A helical methionine, flanked by an isoleucine and a leucine, marks this site on the muscle fatty acid-binding protein of Elateroidea beetles. The binder is a 116-residue nanobody, and numbering is sequential along each chain. All structures here are modeled, so every effect on binding is a prediction and none is a measurement.

Target: MALDAFLGKKYKLESSENFDEYLKAIGVNIMLRKVANTASPVVELTKSGDQYTISSVTTFRTIVVSFKDGVEFETDTVDGRKVKSTITVDGTTLHEVQKDASGKEHTIDRLFSENEIKMVLKYDDIVCIRIYKSQ

Starting nanobody: QVQLQESGGGLVQAGGSLRLSCAASGNIDSNTVLGWYRQAPGKEREFVAGILRGKTWYADSVKGRFTISRDNAKNTVYLQMNSLKPEDTAVYYCAAARISTGEIYWGQGTQVTVSS

Predicted complex (target, then binder):
């Protein structure tokens, strides 16, 4: 319910810290990391019934993820590898845990507010922070 | 499946120039990054340059001296190497990285030797 206040709003990446280090640690090759680091995604959260959809649009691709609160689903990493993901809704925060085929885990937390999304990506001891500002 | 064939390597004096070519064929889509890596004796293979839909990326060690380009009609990528240094001596590999799958494909390599 609290998260519903931000449905349909568009947020554009403004700043990024440790993204290349995060991508390297999860195994993304350097050419694909260069593409990802150049991108400035516009992110939008929408909802239809009990299903949420996160879209991330860049010049290079559009990524669309649909999920139900707490229900595991299959999706792709930023470089297209298949992972299992579970996203839970906690107030205005989305908590995501991704597991790849080897059992490696990483987390993605998205803290929504009127003016920004703070995205916190964690793998091992690497913390990546990406700030998206409302448009 | 992607096939990559390099050409243009050789021996050149320091300060000189060479132009490498890589013909790419097979299942190439608009979201496949084409580029170059190199491997010097006793060192790991390192990124040199990449190109995707007009956007280019370079390793810091080659910025301003090397230029990557692509002929889309021929699916051929080029590496113009200027102001060559002995440190640029390596086997140069053409590479293709598919965004959708994370797969990377390699050519056979072409030797570049820069003498002082």
């Amino acid at each position: 319910m609290a998260l519903d206040a931000f449905l349909g709003k568009k947020y554009k990446l403004e700043s990024s810290e440790n993204f290349d280090e995060y991508l390297k640690a999860i195994g993304v090759n350097i050419m694909l990391r260069k593409v990802a680091n150049t991108a400035s995604p516009v992110v939008e959260l929408t909802k239809s019934g009990d299903q949420y959809t996160i879209s991330s649009v860049t010049t290079f691709r559009t990524i669309v993820v649909s999920f139900k609160d707490g229900v595991e689903f299959e999706t792709d990493t930023v470089d297209g590898r298949k992972v299992k993901s579970t996203i839970t809704v906690d107030g205005t925060t989305l908590h995501e845990v991704q597991k790849d085929a080897s059992g490696k885990e990483h987390t993605i937390d998205r803290l929504f507010s009127e003016n920004e999304i703070k995205m916190v990506l964690k793998y091992d001891d690497i913390v990546c922070i990406r700030i998206y500002k409302s448009q | 499946q992607v096939q990559l064939q390099e050409s243009g390597g050789g021996l050149v004096q320091a300060g000189g120039s060479l132009r490498l070519s890589c013909a790419a064929s097979g299942n190439i889509d608009s979201n496949t990054v084409l580029g170059w890596y190199r491997q010097a004796p006793g060192k790991e293979r390192e990124f040199v340059a990449g190109i995707l839909r007009g956007k280019t990326w370079y390793a810091d060690s080659v910025k301003g001296r090397f230029t990557i380009s692509r002929d889309n009609a021929k699916n051929t990528v080029y590496l113009q190497m200027n102001s060559l240094k002995p440190e640029d001596t390596a086997v140069y590999y053409c590479a293709a990285a598919r965004i959708s799958t994370g797969e990377i494909y390699w050519g056979q390599g072409t030797q570049v030797t820069v003498s002082s």

The nanobody starts against target helix residues I30, M31, L32, K34, V35 and T38, and also reaches T59, F60, R61 and D79. Each trial mutates the reference, the best nanobody so far.

## Trial 1

In L34→Y + Y58→H + G102→N, binder L34 grazes target M31, Y58 has no steady partner, and G102 hydrogen-bonds to target D79, backbone to backbone. Our calculations indicate that the set disfavors complex formation. N102 only brushes D79, and binder W57 loses its bond to the target K34 backbone. Glycine's flexibility may have permitted the D79 bond.

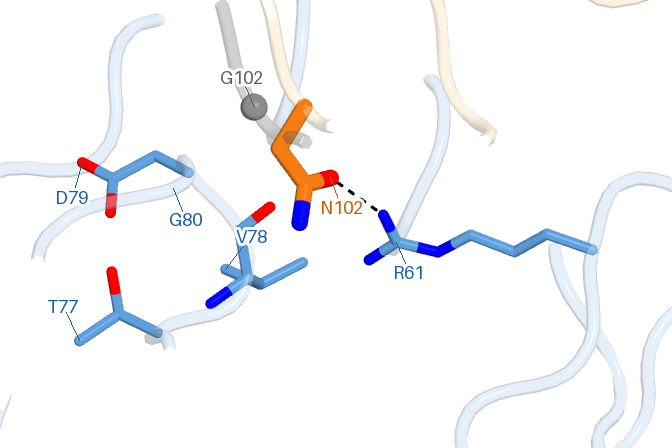
G102→N near target D79 and G80, with the old binder overlaid on the new pose, the old side chain gray, the new orange and the target blue. Here and below, any dashes link polar atoms that lie close in one sampled model; the text goes by what most predictions agree on, which may be fewer bonds.

## Trial 2

In K55→V + Y58→F, binder K55 rests on target T38, while Y58 makes no lasting contact. Against the reference, the variant is predicted to bind tighter, and it becomes the new reference. V55 packs on target F60, and F58 stays uninvolved. A nonpolar side chain against that ring is a plausible reason, though neither mutation is tested alone.

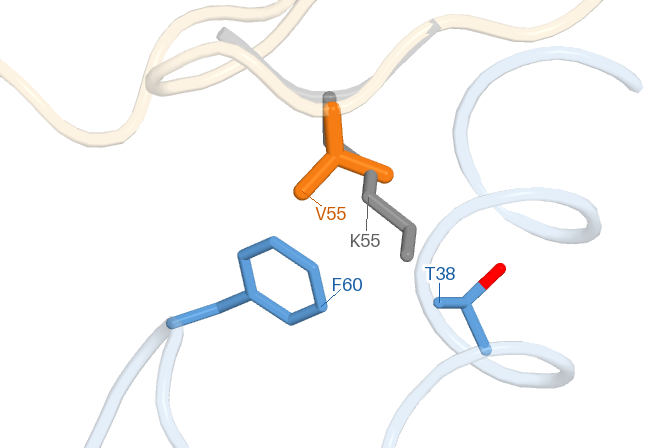
K55→V with target T38 and F60.

## Trial 3

In A97→F + I99→E, binder A97 sits on target M31 and L32, while I99 lies against target R61 and bonds to it through its own backbone. Think of this pair as a large predicted downgrade. No reliable complex emerges. The ring may be too bulky, or the charge unwelcome near nonpolar residues.

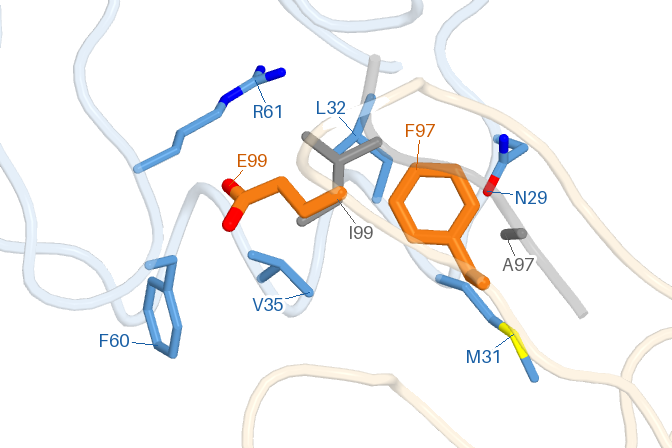
A97→F + I99→E with target M31, L32 and R61.

## Trial 4

In L52→Y + R98→F + I99→V, binder L52 covers target V35 and F60, R98 skims target L32, and I99 holds target R61. Relative to the reference, the modeled interaction is weaker. Y52 keeps both partners, F98 remains peripheral, and V99 reaches V35 while retaining the backbone bond. Binder R53 loses its bond to target T59, but other bonds appear, so the contacts give no clear explanation.

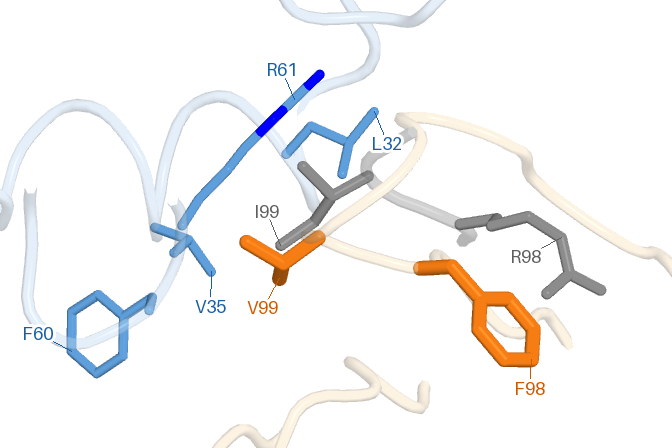
R98→F + I99→V with target L32, V35 and R61.

## Trial 5

In L34→A + L52→F + I99→K, binder L34 lightly touches target M31, L52 meets target V35 and F60, and I99 leans on target R61. Predicted binding deteriorates sharply. A34 and F52 keep the old contacts. K99 reaches target L32 and G80 but puts positive charge beside R61, and bonds to target T38, T59 and F60 disappear. Repulsion may contribute.

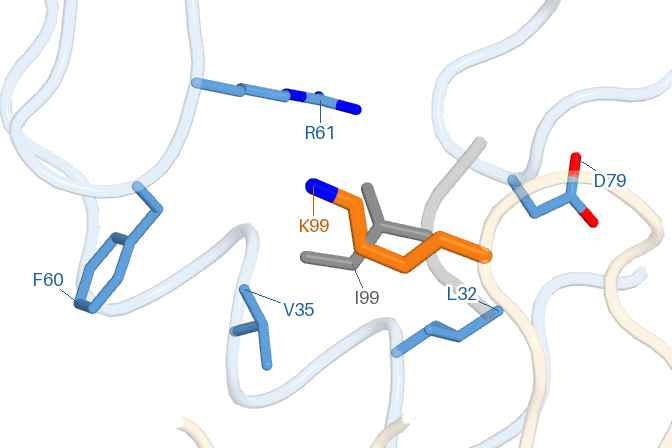
I99→K with target L32, R61 and D79.

## Trial 6

In W57→E + A96→I + R98→F, binder W57 spans target K34, V35 and T38, hydrogen-bonding to T38 and the K34 backbone. A96 and R98 just brush target M31 and L32, respectively. The calculations strongly disfavor this complex and cannot place the binder reliably. Glutamate probably cannot replace the broad face that tryptophan lays on the helix.

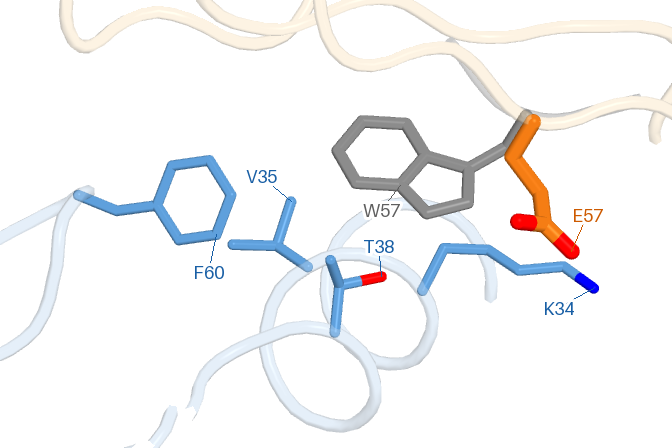
W57→E, overlaid on the earlier pose, with target K34, V35 and T38.

## Trial 7

In L34→A + L52→I, binder L34 grazes target M31, and L52 bridges target V35 and F60. The variant is expected to bind much more weakly than the reference. I52 keeps only F60, and binder A97 loses M31. Isoleucine's branching may fit poorly, or shrinking L34, which typically faces the nanobody core, may unsettle the loops.

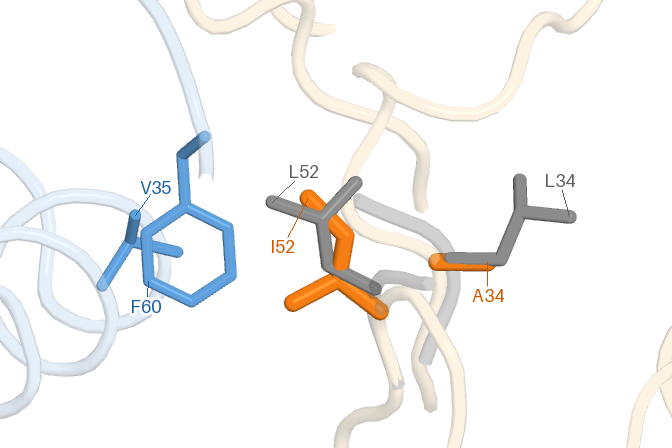
L34→A + L52→I with target V35 and F60.

## Trial 8

In R98→F + I99→K, binder R98 skims target L32, and I99 packs on and bonds to target R61. The pair amounts to a major downgrade in the model. Both new residues merely graze target N29, and bonds to the target T59 and F60 backbones vanish. Both lysine variants fare badly, suggesting that position 99 suits an uncharged side chain.

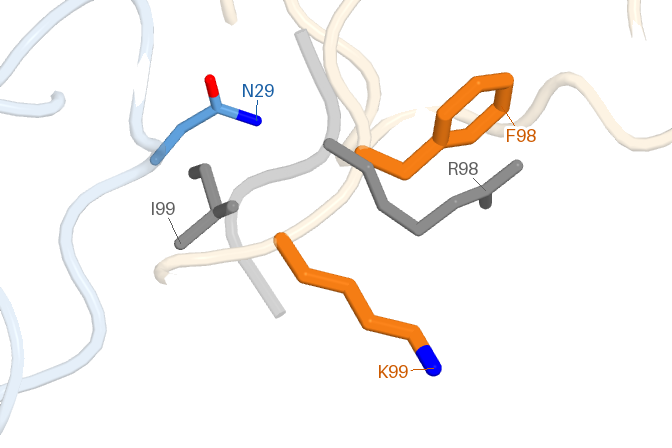
R98→F + I99→K near target N29, with the old binder overlaid on the new pose.

## Trial 9

In R98→Y + T101→N + I104→T, all three binder residues touch the target lightly: R98 at L32, T101 at D79 through R81, and I104 at N29 and M31. The computed interaction is neither stronger nor weaker, so the reference stays. T104 gains a hydrogen bond to N29, perhaps offset by binder N31 losing its bond to target F60 and I99 losing its packing on target R61.

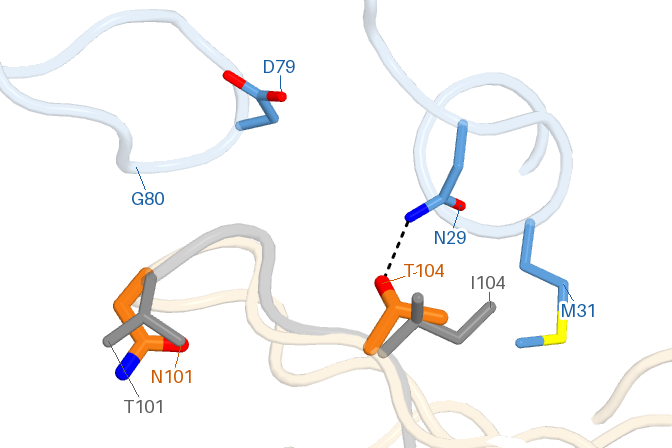
T101→N + I104→T with target N29, M31, D79 and G80.

## Trial 10

In L52→R + R53→A + W57→F, binder L52 contacts target V35 and F60, R53 bonds to the target T59 and F60 backbones, and W57 covers target K34, V35 and T38. Modeled binding deteriorates greatly, with no trustworthy pose. Likely liabilities include charge on a nonpolar patch and the removal of hydrogen-bond donors at 53 and 57.

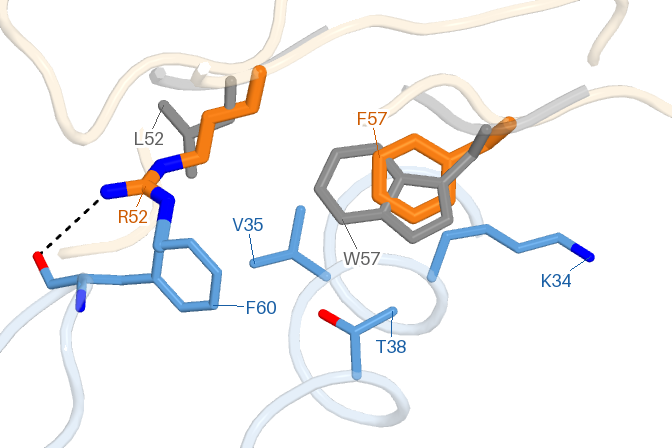
L52→R + W57→F with target K34, V35, T38 and F60.

## Trial 11

In I99→V + S100→G + I104→E, binder I99 holds target R61, S100 brushes target R61, D79 and G80, and I104 brushes target N29 and M31. Our calculations indicate that the set favors complex formation, and it is carried forward. V99 packs on target V35 and R61, G100 stays peripheral, and E104 packs on and hydrogen-bonds to N29. That polar pairing may help, although T104 also bonded to N29 without a net gain.

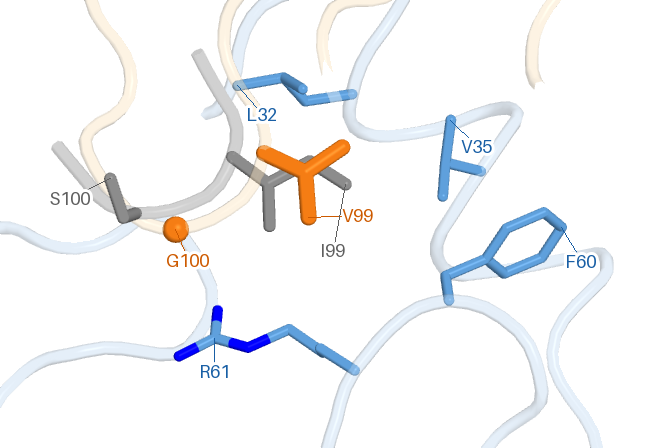
I99→V + S100→G with target V35 and R61.

## Trial 12

In L52→Y + R53→T + A97→G, binder L52 lies on target V35 and F60, R53 bonds to the target T59 backbone, and A97 presses on target M31 and L32. The variant is predicted to bind tighter and replaces the reference. Y52 keeps its partners, T53 bonds to the F60 backbone, and G97 makes only light contact. Binder V33 gains L32 and V35, and W57 gains F60, so glycine may let the helix settle differently. L52→Y also appeared in a losing set, so its own effect is unclear.

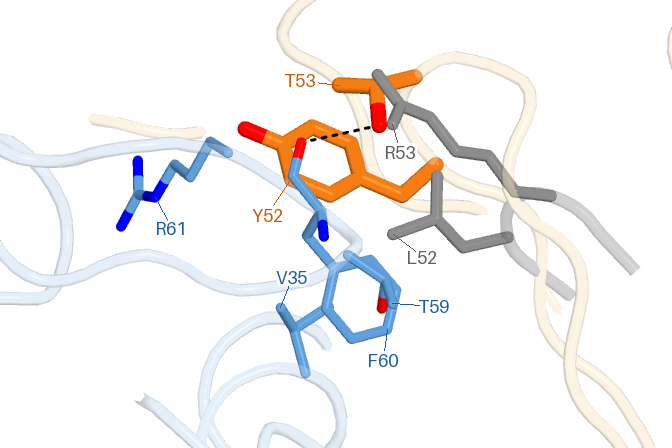
L52→Y + R53→T with target V35, T59 and F60.

## Trial 13

In V33→E + E103→T + E104→M, binder V33 nestles against target M31, L32 and V35. The E103 backbone bonds to target N29, and E104 rests on target I30 and bonds to its backbone. Think of this set as a severe predicted downgrade. No dependable pose results, plausibly because E33 would bury a charge among three nonpolar residues.

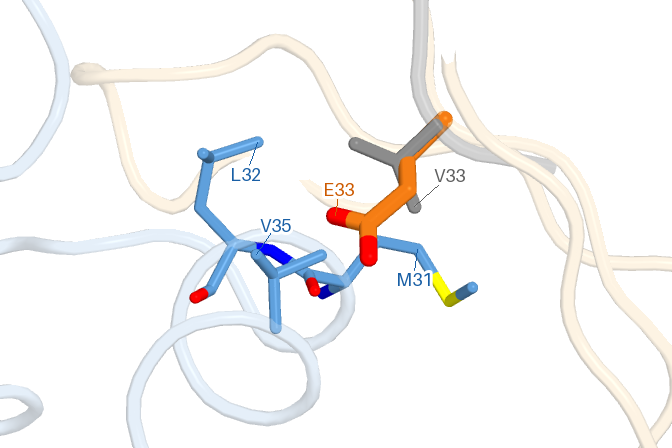
V33→E, overlaid on the earlier pose, with target M31, L32 and V35.

## Trial 14

In T53→Q + G97→L + R98→L, binder T53 bonds to the target F60 backbone, G97 skims target N29, M31 and L32, and the R98 backbone bonds to N29. The modeled interaction is far weaker than the reference's. The pose shifts and both bonds go. L97 packs on M31 and L32, but binder V33 loses target L32 and V35, as though leucine props the surfaces apart.

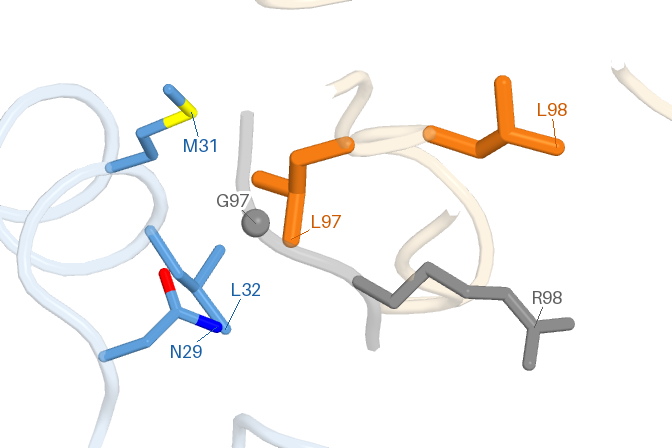
G97→L + R98→L with target N29, M31 and L32.

## Trial 15

In G97→V + R98→P + E104→Y, binder G97 lightly meets target N29, M31 and L32, R98 bonds to N29 through its backbone, and E104 holds target I30. Predicted binding deteriorates markedly. V97 packs on M31 and L32, and Y104 bonds to N29, but binder V33 again loses target L32 and V35, which suggests crowding at 97. Proline lacks a backbone NH, and the bond from 98 disappears.

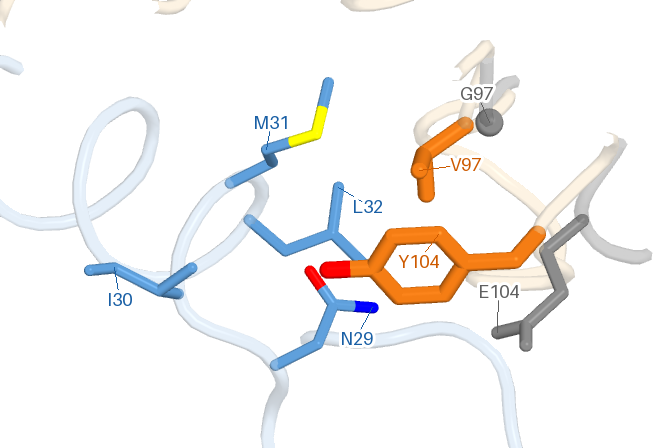
G97→V + E104→Y near target N29, I30, M31 and L32, with the old binder overlaid on the new pose.

## What the target wants

The best design comes from trial 12 and carries L52→Y + R53→T + K55→V + Y58→F + A97→G + I99→V + S100→G + I104→E. Its interface is confidently modeled, and its predicted binding is far better than the start's.

Final nanobody: QVQLQESGGGLVQAGGSLRLSCAASGNIDSNTVLGWYRQAPGKEREFVAGIYTGVTWFADSVKGRFTISRDNAKNTVYLQMNSLKPEDTAVYYCAAGRVGTGEEYWGQGTQVTVSS

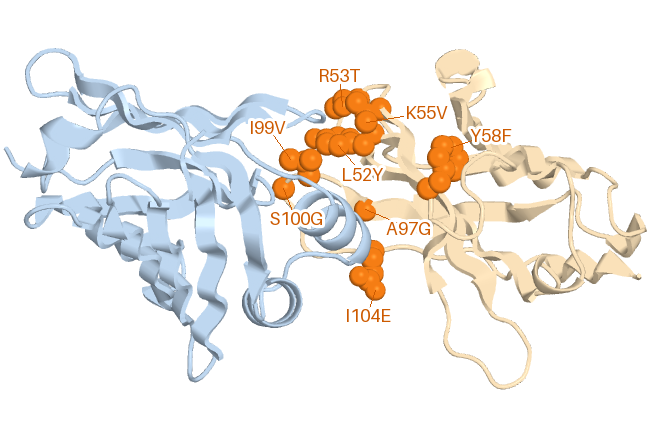
The final complex, with the target pale blue, the binder pale orange and the mutated side chains as orange spheres.

The predictions favor nonpolar cover for the target helix. Binder V33, Y37, A95, V99 and W106 together cover target I30, M31, L32 and V35, while binder F47 meets target K34. Binder W57 spans target K34, V35, T38 and F60, with Y52 and V55 also gathering around F60.

Around this patch, the favored design uses hydrogen bonds. Binder T53 and E104 bond to the backbones of target F60 and I30, respectively. The binder backbone reaches target N29 from positions 98, 101 and 103, and target D79 from G100.

Since every trial combines mutations, rules for single positions remain inferences. The models favor glycine or alanine at binder position 97 and a compact nonpolar residue at 99. They argue against bulk at 97, charge at 33, 52 or 99, and replacing L34 or W57.